The target is an Hpt domain-containing protein from Silvibacterium, of which this sequence may be a single domain.

Target: MTDPTAQEKIAQALRGIWISSRATLEERISVLTQAGQALAAGTLDDSLRQQAESAAHKLAGVLGTFGMPRGSALASQLEQALGNEKSNDRHAEVQQWLVELREEMAAQDRRCA

Starting nanobody binder, numbered sequentially along the chain: QVQLVESGGGLVQPGGSLRLSCAASGFTVSHYLMGWYRQAPGKQRELVARFLRNEIAEYADSVKGRFTISGDNAKNTVYLQMNSLKPEDTAVYYCNAMKGYDWESGEFYDYWGQGTQVTVSS

Folding the sequences together gives this model.
Amino acid sequence: MTDPTAQEKIAQALRGIWISSRATLEERISVLTQAGQALAAGTLDDSLRQQAESAAHKLAGVLGTFGMPRGSALASQLEQALGNEKSNDRHAEVQQWLVELREEMAAQDRRCA
Amino acid sequence: QVQLVESGGGLVQPGGSLRLSCAASGFTVSHYLMGWYRQAPGKQRELVARFLRNEIAEYADSVKGRFTISGDNAKNTVYLQMNSLKPEDTAVYYCNAMKGYDWESGEFYDYWGQGTQVTVSS
Repeated sequence: MTDPTAQEKIAQALRGIWISSRATLEERISVLTQAGQALAAGTLDDSLRQQAESAAHKLAGVLGTFGMPRGSALASQLEQALGNEKSNDRHAEVQQWLVELREEMAAQDRRCA
Repeated sequence: QVQLVESGGGLVQPGGSLRLSCAASGFTVSHYLMGWYRQAPGKQRELVARFLRNEIAEYADSVKGRFTISGDNAKNTVYLQMNSLKPEDTAVYYCNAMKGYDWESGEFYDYWGQGTQVTVSS
């Protein structure tokens, strides 16, 4: 059973950490966006693929901690798809997941404003 | 079976240093909001430092510049380096791991270690 005062303190802490980390999170999403664009164009090389896989992995972990299970799941799906050398068939899914991920980020931005 | 085990506490003179360790088992520390809290006799438990994925650290004002939280994912351990210790830092220090915060209900899960005593005295 969670004390309401403890609930509010955790919420305020998560809001503060979200605000202070938002630029880092956006940088990771930008890497994913670039990888998705390269995937669609057939130009995704090993270096960008590795960067995208790492960015998605870190994002999945962090979003889970922020109480964003759908955002975390989307990041995990992006990690799998962008880290896989046989992923060309998945470029439409990757684009859709990026749209949904950005929607999750925007919702959290409003929650933490 | 989730466990957090603190170690590294002890008696130290003012101006001294200690490093606390929080070894975790049953979960991966990088998936949690890790934190150090402290409680002096007759006082409320207070935040000392919070830590997320070796990237984000937050400190209580009273310890900024003196304490550093860090992690070693390979050892599944979080550390609190405490420098320039003062008598007012005397407390039991607790490690905490939190996850699963639900924005609609405010519910979350957390786990606490048993604590380690830090005493700063002449």

All structures and effects on binding described here are computed, not measured.

The first variant carries the binder substitutions R50Y in CDR2 and G106F in CDR3, and its predicted affinity is much lower than that of the starting design, the running best. Originally, R50 grazes target I10, A13 and I17, while the G106 backbone hydrogen-bonds to target Q7. No reliable pose emerges for the variant. Either ring could crowd the interface, and replacing glycine also restricts the backbone.

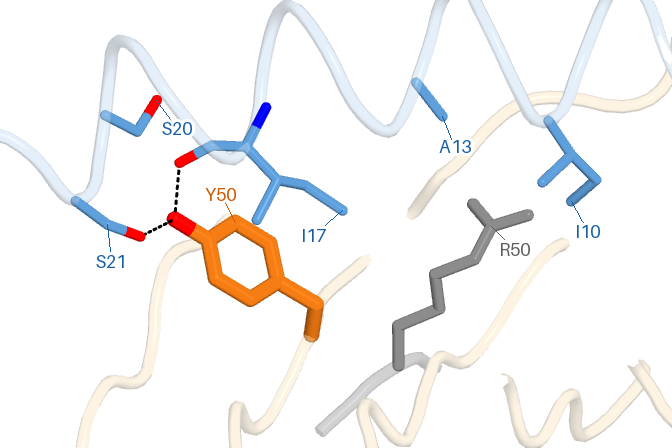
R50Y near target I10, A13 and I17, with the old side chain in gray, the new one in orange and target residues in blue. Dashes in these pictures mark polar contacts in a single prediction; the text goes by what most predictions agree on, which may be fewer bonds.

Combining L52F in CDR2 with F108L in CDR3 is expected to hurt severely. L52 rests against target T65 and F66, and F108 covers target T2, A6, Q7 and I10. The variant cannot be placed with confidence. Both positions stay hydrophobic, which suggests that size and shape matter in at least one of them.

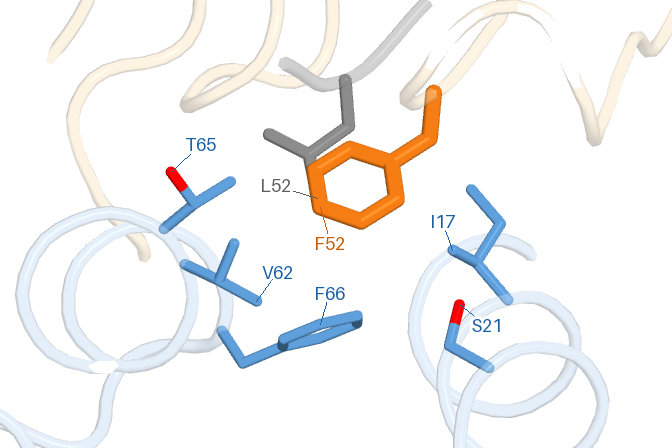
L52F beside target V62, T65 and F66.

With I56P in CDR2 and Y101I in CDR3, predicted affinity falls far below the running best. I56 normally lies against target I17 and S21, and the Y101 ring against target I10, A11 and L14. The binding mode becomes uncertain, perhaps because proline constrains the loop or isoleucine offers less surface than the ring.

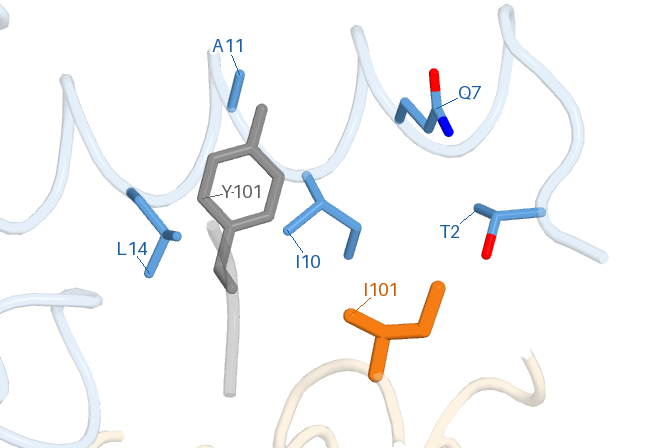
Y101I superposed on the earlier pose, near target I10, A11 and L14.

L33Q in CDR1, together with F108Y, gives a much lower predicted affinity. Both add polar groups at largely nonpolar contacts, L33 with target I17 and F108 with target A6 and I10. The modelled complex is unreliable, so a cost for burying the amide or hydroxyl is only an inference.

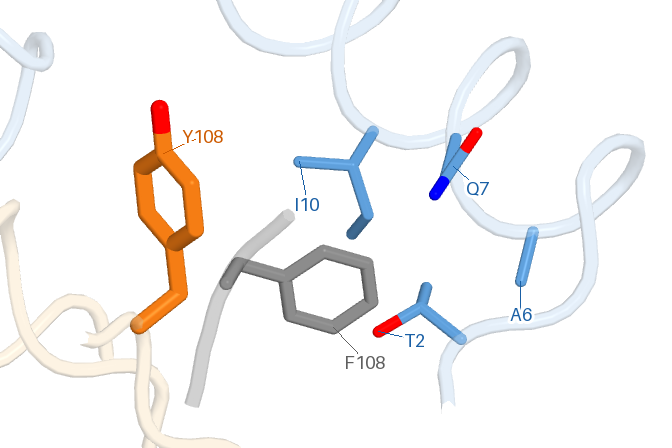
F108Y superposed on the earlier pose, beside target T2, A6, Q7 and I10.

The pair Y101L and F108L is expected to hurt badly. The two original CDR3 rings share target I10 and between them cover the stretch from target A6 to L14. Leucines may cover this helical face too poorly, although no dependable pose is available to show it.

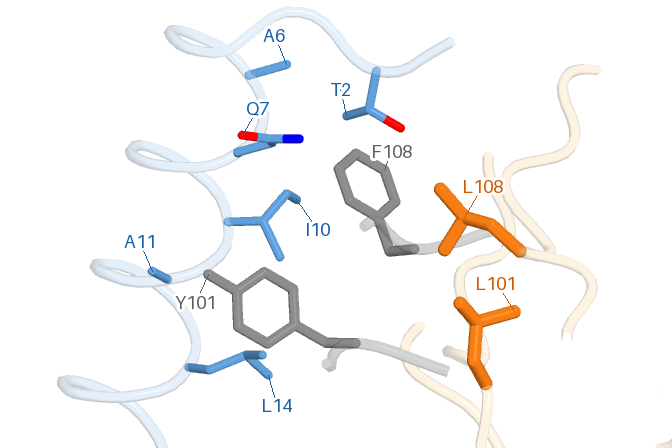
Y101L and F108L superposed on the earlier pose, along target A6, Q7, I10, A11 and L14.

For Y32E in CDR1 with E58R in CDR2, predicted affinity is far lower. Y32 only brushes target T65, as E58 does target I17, yet the variant has no well-defined placement. Such light contacts do not explain the loss; altered charge or loop conformation may contribute.

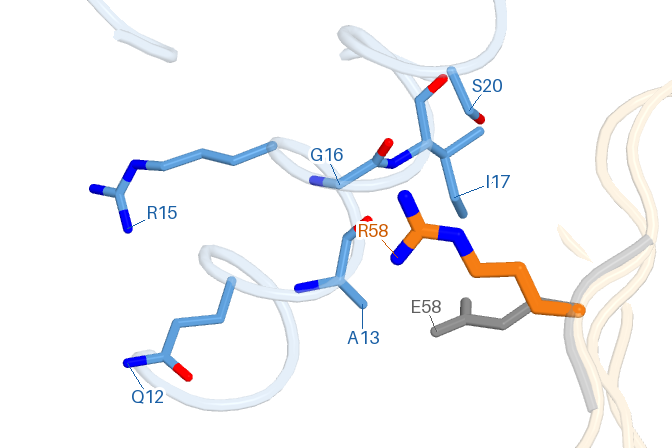
E58R superposed on the earlier pose, near target G16, I17 and S20.

Introducing R50K and F108G lowers predicted affinity sharply. K50 settles against target I17, which the arginine only skimmed. G108 makes a backbone hydrogen bond to target Q7 but has no side chain to replace the ring's packing. Binder D110 moves against target I10, and binder H31 loses its backbone hydrogen bond to target T65. The missing ring is a plausible cause, though it is not tested alone.

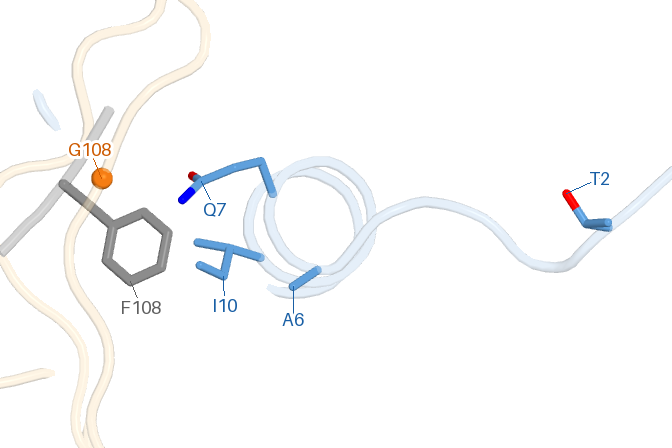
F108G beside target T2, A6, Q7 and I10.

A variant with R50H and F108V has a lower predicted affinity than the running best. H50 packs against target I17, while the small valine keeps target Q7 and I10 but gives up T2 and A6. The binder shifts, bringing its Y37, I56 and M98 against target I10, T24 and T65, respectively. These gains apparently do not offset the losses, which include binder H31's bond to target T65 and binder Y101's contact with target I10.

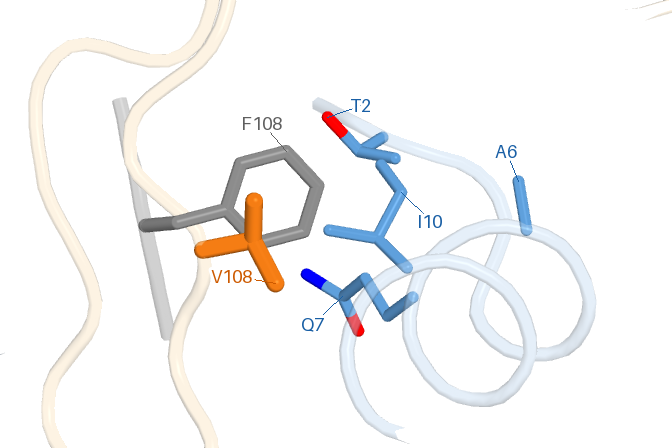
F108V beside target T2, A6, Q7 and I10.

Y101I combined with F108I is expected to hurt. I101 leaves target I10, A11 and L14 for a glancing contact with target G67 and P69, and I108 retains only target I10. In the shifted pose, binder R50 hydrogen-bonds to the backbone of target A13, and binder G100 forms a backbone-to-backbone bond with target T65. Branched aliphatic side chains nevertheless seem a poor replacement for this pair of rings.

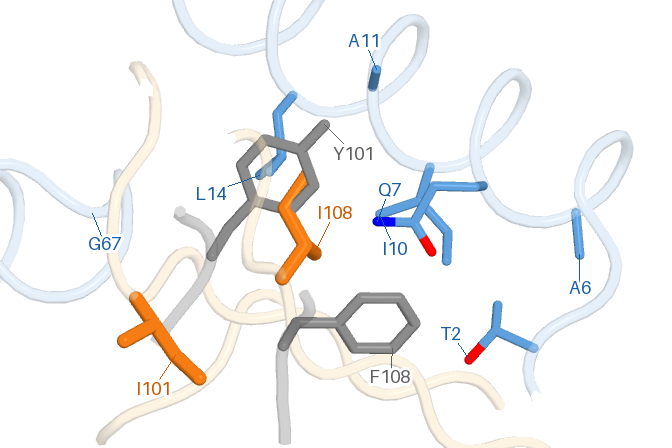
Y101I and F108I with target I10, A11, L14 and G67.

Predicted affinity drops steeply with H31D in CDR1 and E55D in CDR2. The H31 backbone bond to target T65 and the E55 salt bridge to target R28 both disappear. The binder adopts a different pose, in which neither aspartate holds a stable contact, and the effects of the two cannot be separated.

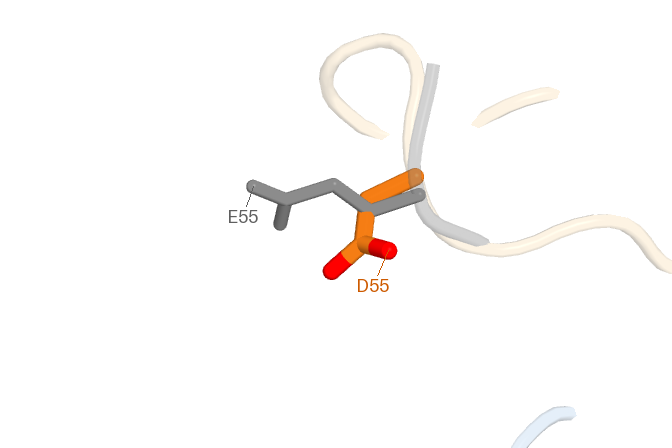
E55D with the old binder superposed on the new pose, and no target residue close enough to draw.

L33K and Y101F together are expected to hurt greatly. The first puts a charge where leucine meets target I17, and the second removes the hydroxyl from the ring lying on target I10, A11 and L14. The pose is unresolved, but a lysine facing a hydrophobic surface is the likelier problem on chemical grounds.

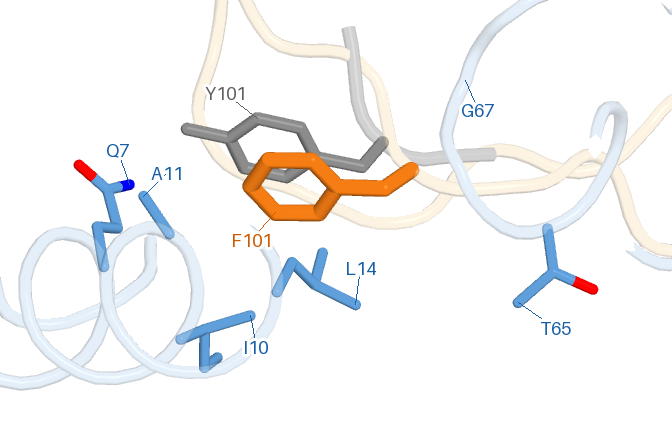
Y101F near target I10, A11 and L14.

With Y101L and E104D, both in CDR3, predicted affinity is lower. The binder docks differently, with L101 on target G16 instead of target I10, A11 and L14. Position 104 has no persistent contact before or after, so loss of the ring is the more direct explanation, although an effect on loop shape remains possible.

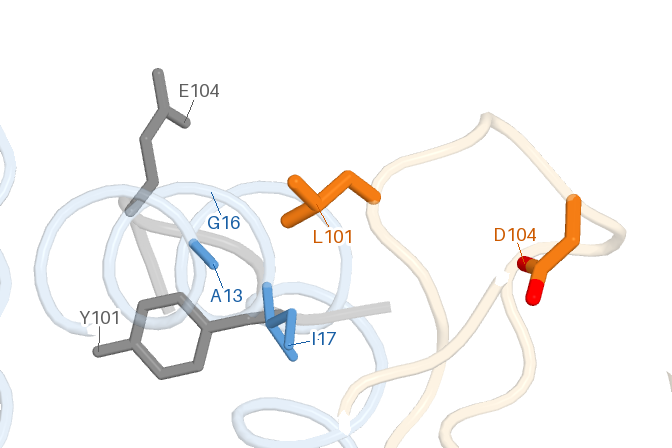
Y101L and E104D with the old binder superposed on the new pose, near target A13, G16 and I17.

Pairing L33I with Y101F also reduces predicted affinity. F101 preserves the tyrosine's packing, whereas I33 meets target T65 instead of I17, and binder H31 loses its bond to target T65. This points tentatively to position 33. The loss is smaller than for L33K with the same Y101F, so isoleucine appears better tolerated there than lysine.

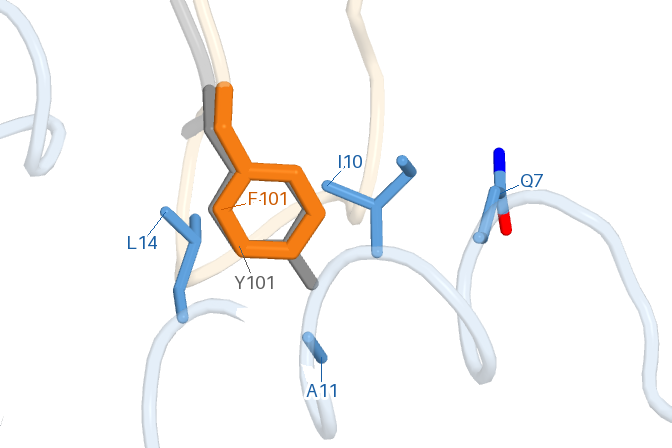
Y101F against target I10, A11 and L14.

The CDR3 substitutions W103Y and F108I are expected to hurt. W103 spans target A11, L14, R15, G67, Q108 and R111 and hydrogen-bonds to the backbone of target F66. Y103 merely grazes target P69, and I108 keeps only target I10 as the pose shifts. Tyrosine probably cannot reproduce the indole's breadth and bonding geometry, though F108I may share the blame.

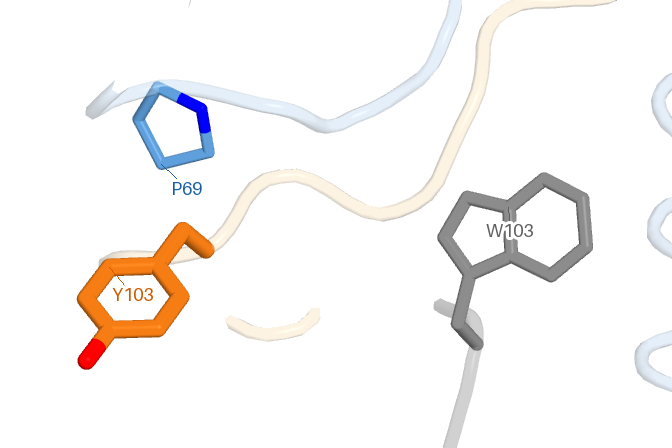
W103Y with the old binder superposed on the new pose, near target P69.

R53D in CDR2 and D110Y in CDR3 raise predicted affinity, and this variant becomes the running best. R53 lay against target G61 and V62, near the basic target R28 and K58; D53 instead forms a salt bridge with R28. D110 had no lasting contact, whereas Y110 packs against target A6 and I10. The pose shifts: binder Y32 gains a backbone hydrogen bond to target T65, binder L33 reaches target A13 and L14, and binder Y101 leaves target I10 and A11. Better charge pairing and added nonpolar coverage may both contribute.

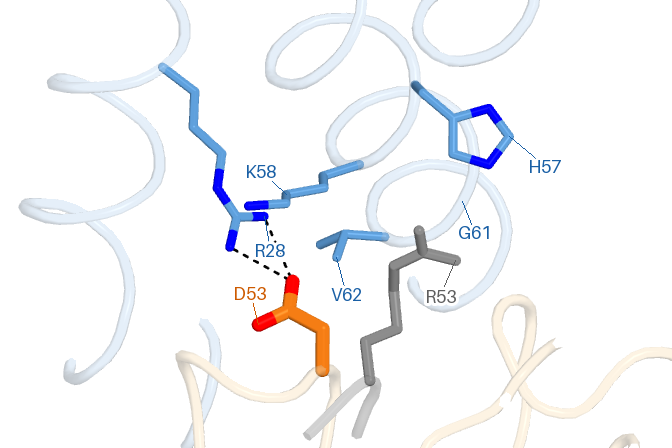
R53D near target R28, K58, G61 and V62.

Adding E55D and the CDR3 substitution K99R gives a higher predicted affinity, and both are carried forward in the running best. D55 maintains the salt bridges that E55 now makes with target R28 and K58. R99 keeps the lysine's contact with target T65 and adds a hydrogen bond to the backbone of target G64, an interaction well suited to its guanidinium group. Binder R50 and W103 gain packing on target I17 and R15, respectively, and the binder F108 backbone bonds to target Q7. E55D earlier accompanied a large predicted loss, so its effect may depend on context, or H31D may have caused that loss.

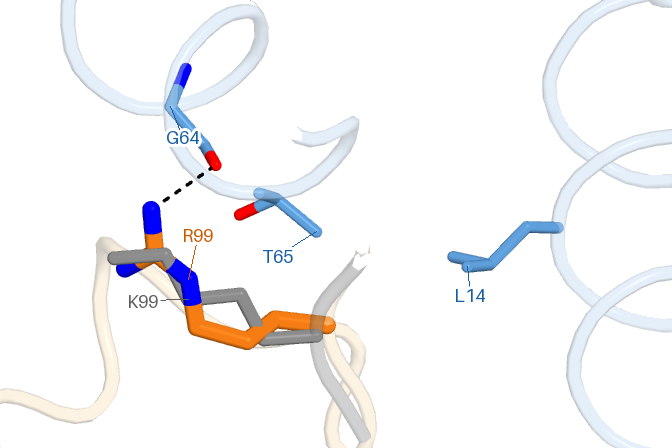
K99R beside target G64 and T65.

G106N and Y111L, both in CDR3, leave predicted affinity essentially unchanged, and neither is retained. Position 106 only skims target Q7 as either glycine or asparagine, and position 111 makes no stable contact. Both appear peripheral in this pose.

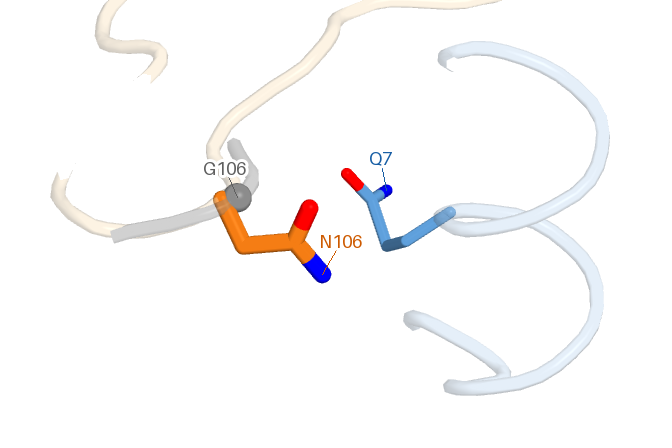
G106N near target Q7.

With L33G and Y110F, predicted affinity is much lower than that of the running best. L33 packed against target L14 and I17, but G33 only brushes target T65. F110 keeps target I10 and loses A6. Binder M98 moves onto target L14, while binder R99 loses its hold on target G64 and T65. A gap left by the leucine is a plausible cause, although Y110F is not tested separately.

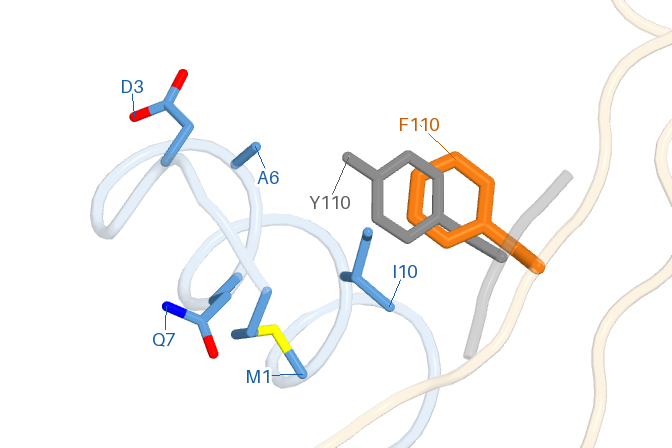
Y110F near target A6, Q7 and I10.

The best design overall carries R53D, E55D, K99R and D110Y. Its predicted affinity is much higher than that of the starting design, and its interface is modelled with confidence: QVQLVESGGGLVQPGGSLRLSCAASGFTVSHYLMGWYRQAPGKQRELVARFLDNDIAEYADSVKGRFTISGDNAKNTVYLQMNSLKPEDTAVYYCNAMRGYDWESGEFYYYWGQGTQVTVSS

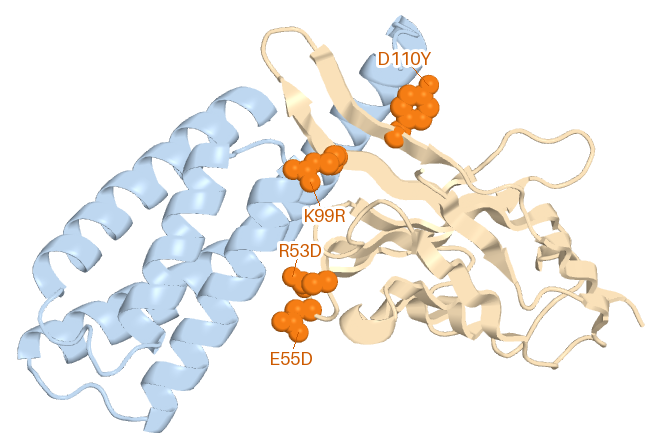
The whole final complex, with the target in pale blue, the binder in pale orange and side chains that differ from the start as orange spheres.

The predictions favor a binder that covers the nonpolar helical face formed by target A6, I10, A11, L14 and I17, using leucine at 33, phenylalanine at 108 and tyrosine at 110. Binder W103 fits against target L14, R15 and R111 and bonds to the backbone of target F66, while binder L52 packs against target I17, V62, T65 and F66. Acidic side chains at binder 53 and 55 complement target R28, with 55 also reaching target K58. Hydrogen bonds run from binder R99 to the target G64 backbone, and from the backbones of binder H31, Y32 and G100 to target T65.

Because substitutions come in pairs, the preferences at individual positions remain inferences. The predictions disfavor polar, charged or absent side chains at binder 33 and smaller ones at 103 and 108. They also argue against aliphatic replacements for binder Y101, although these are tested only on the starting design, where that ring packs more extensively.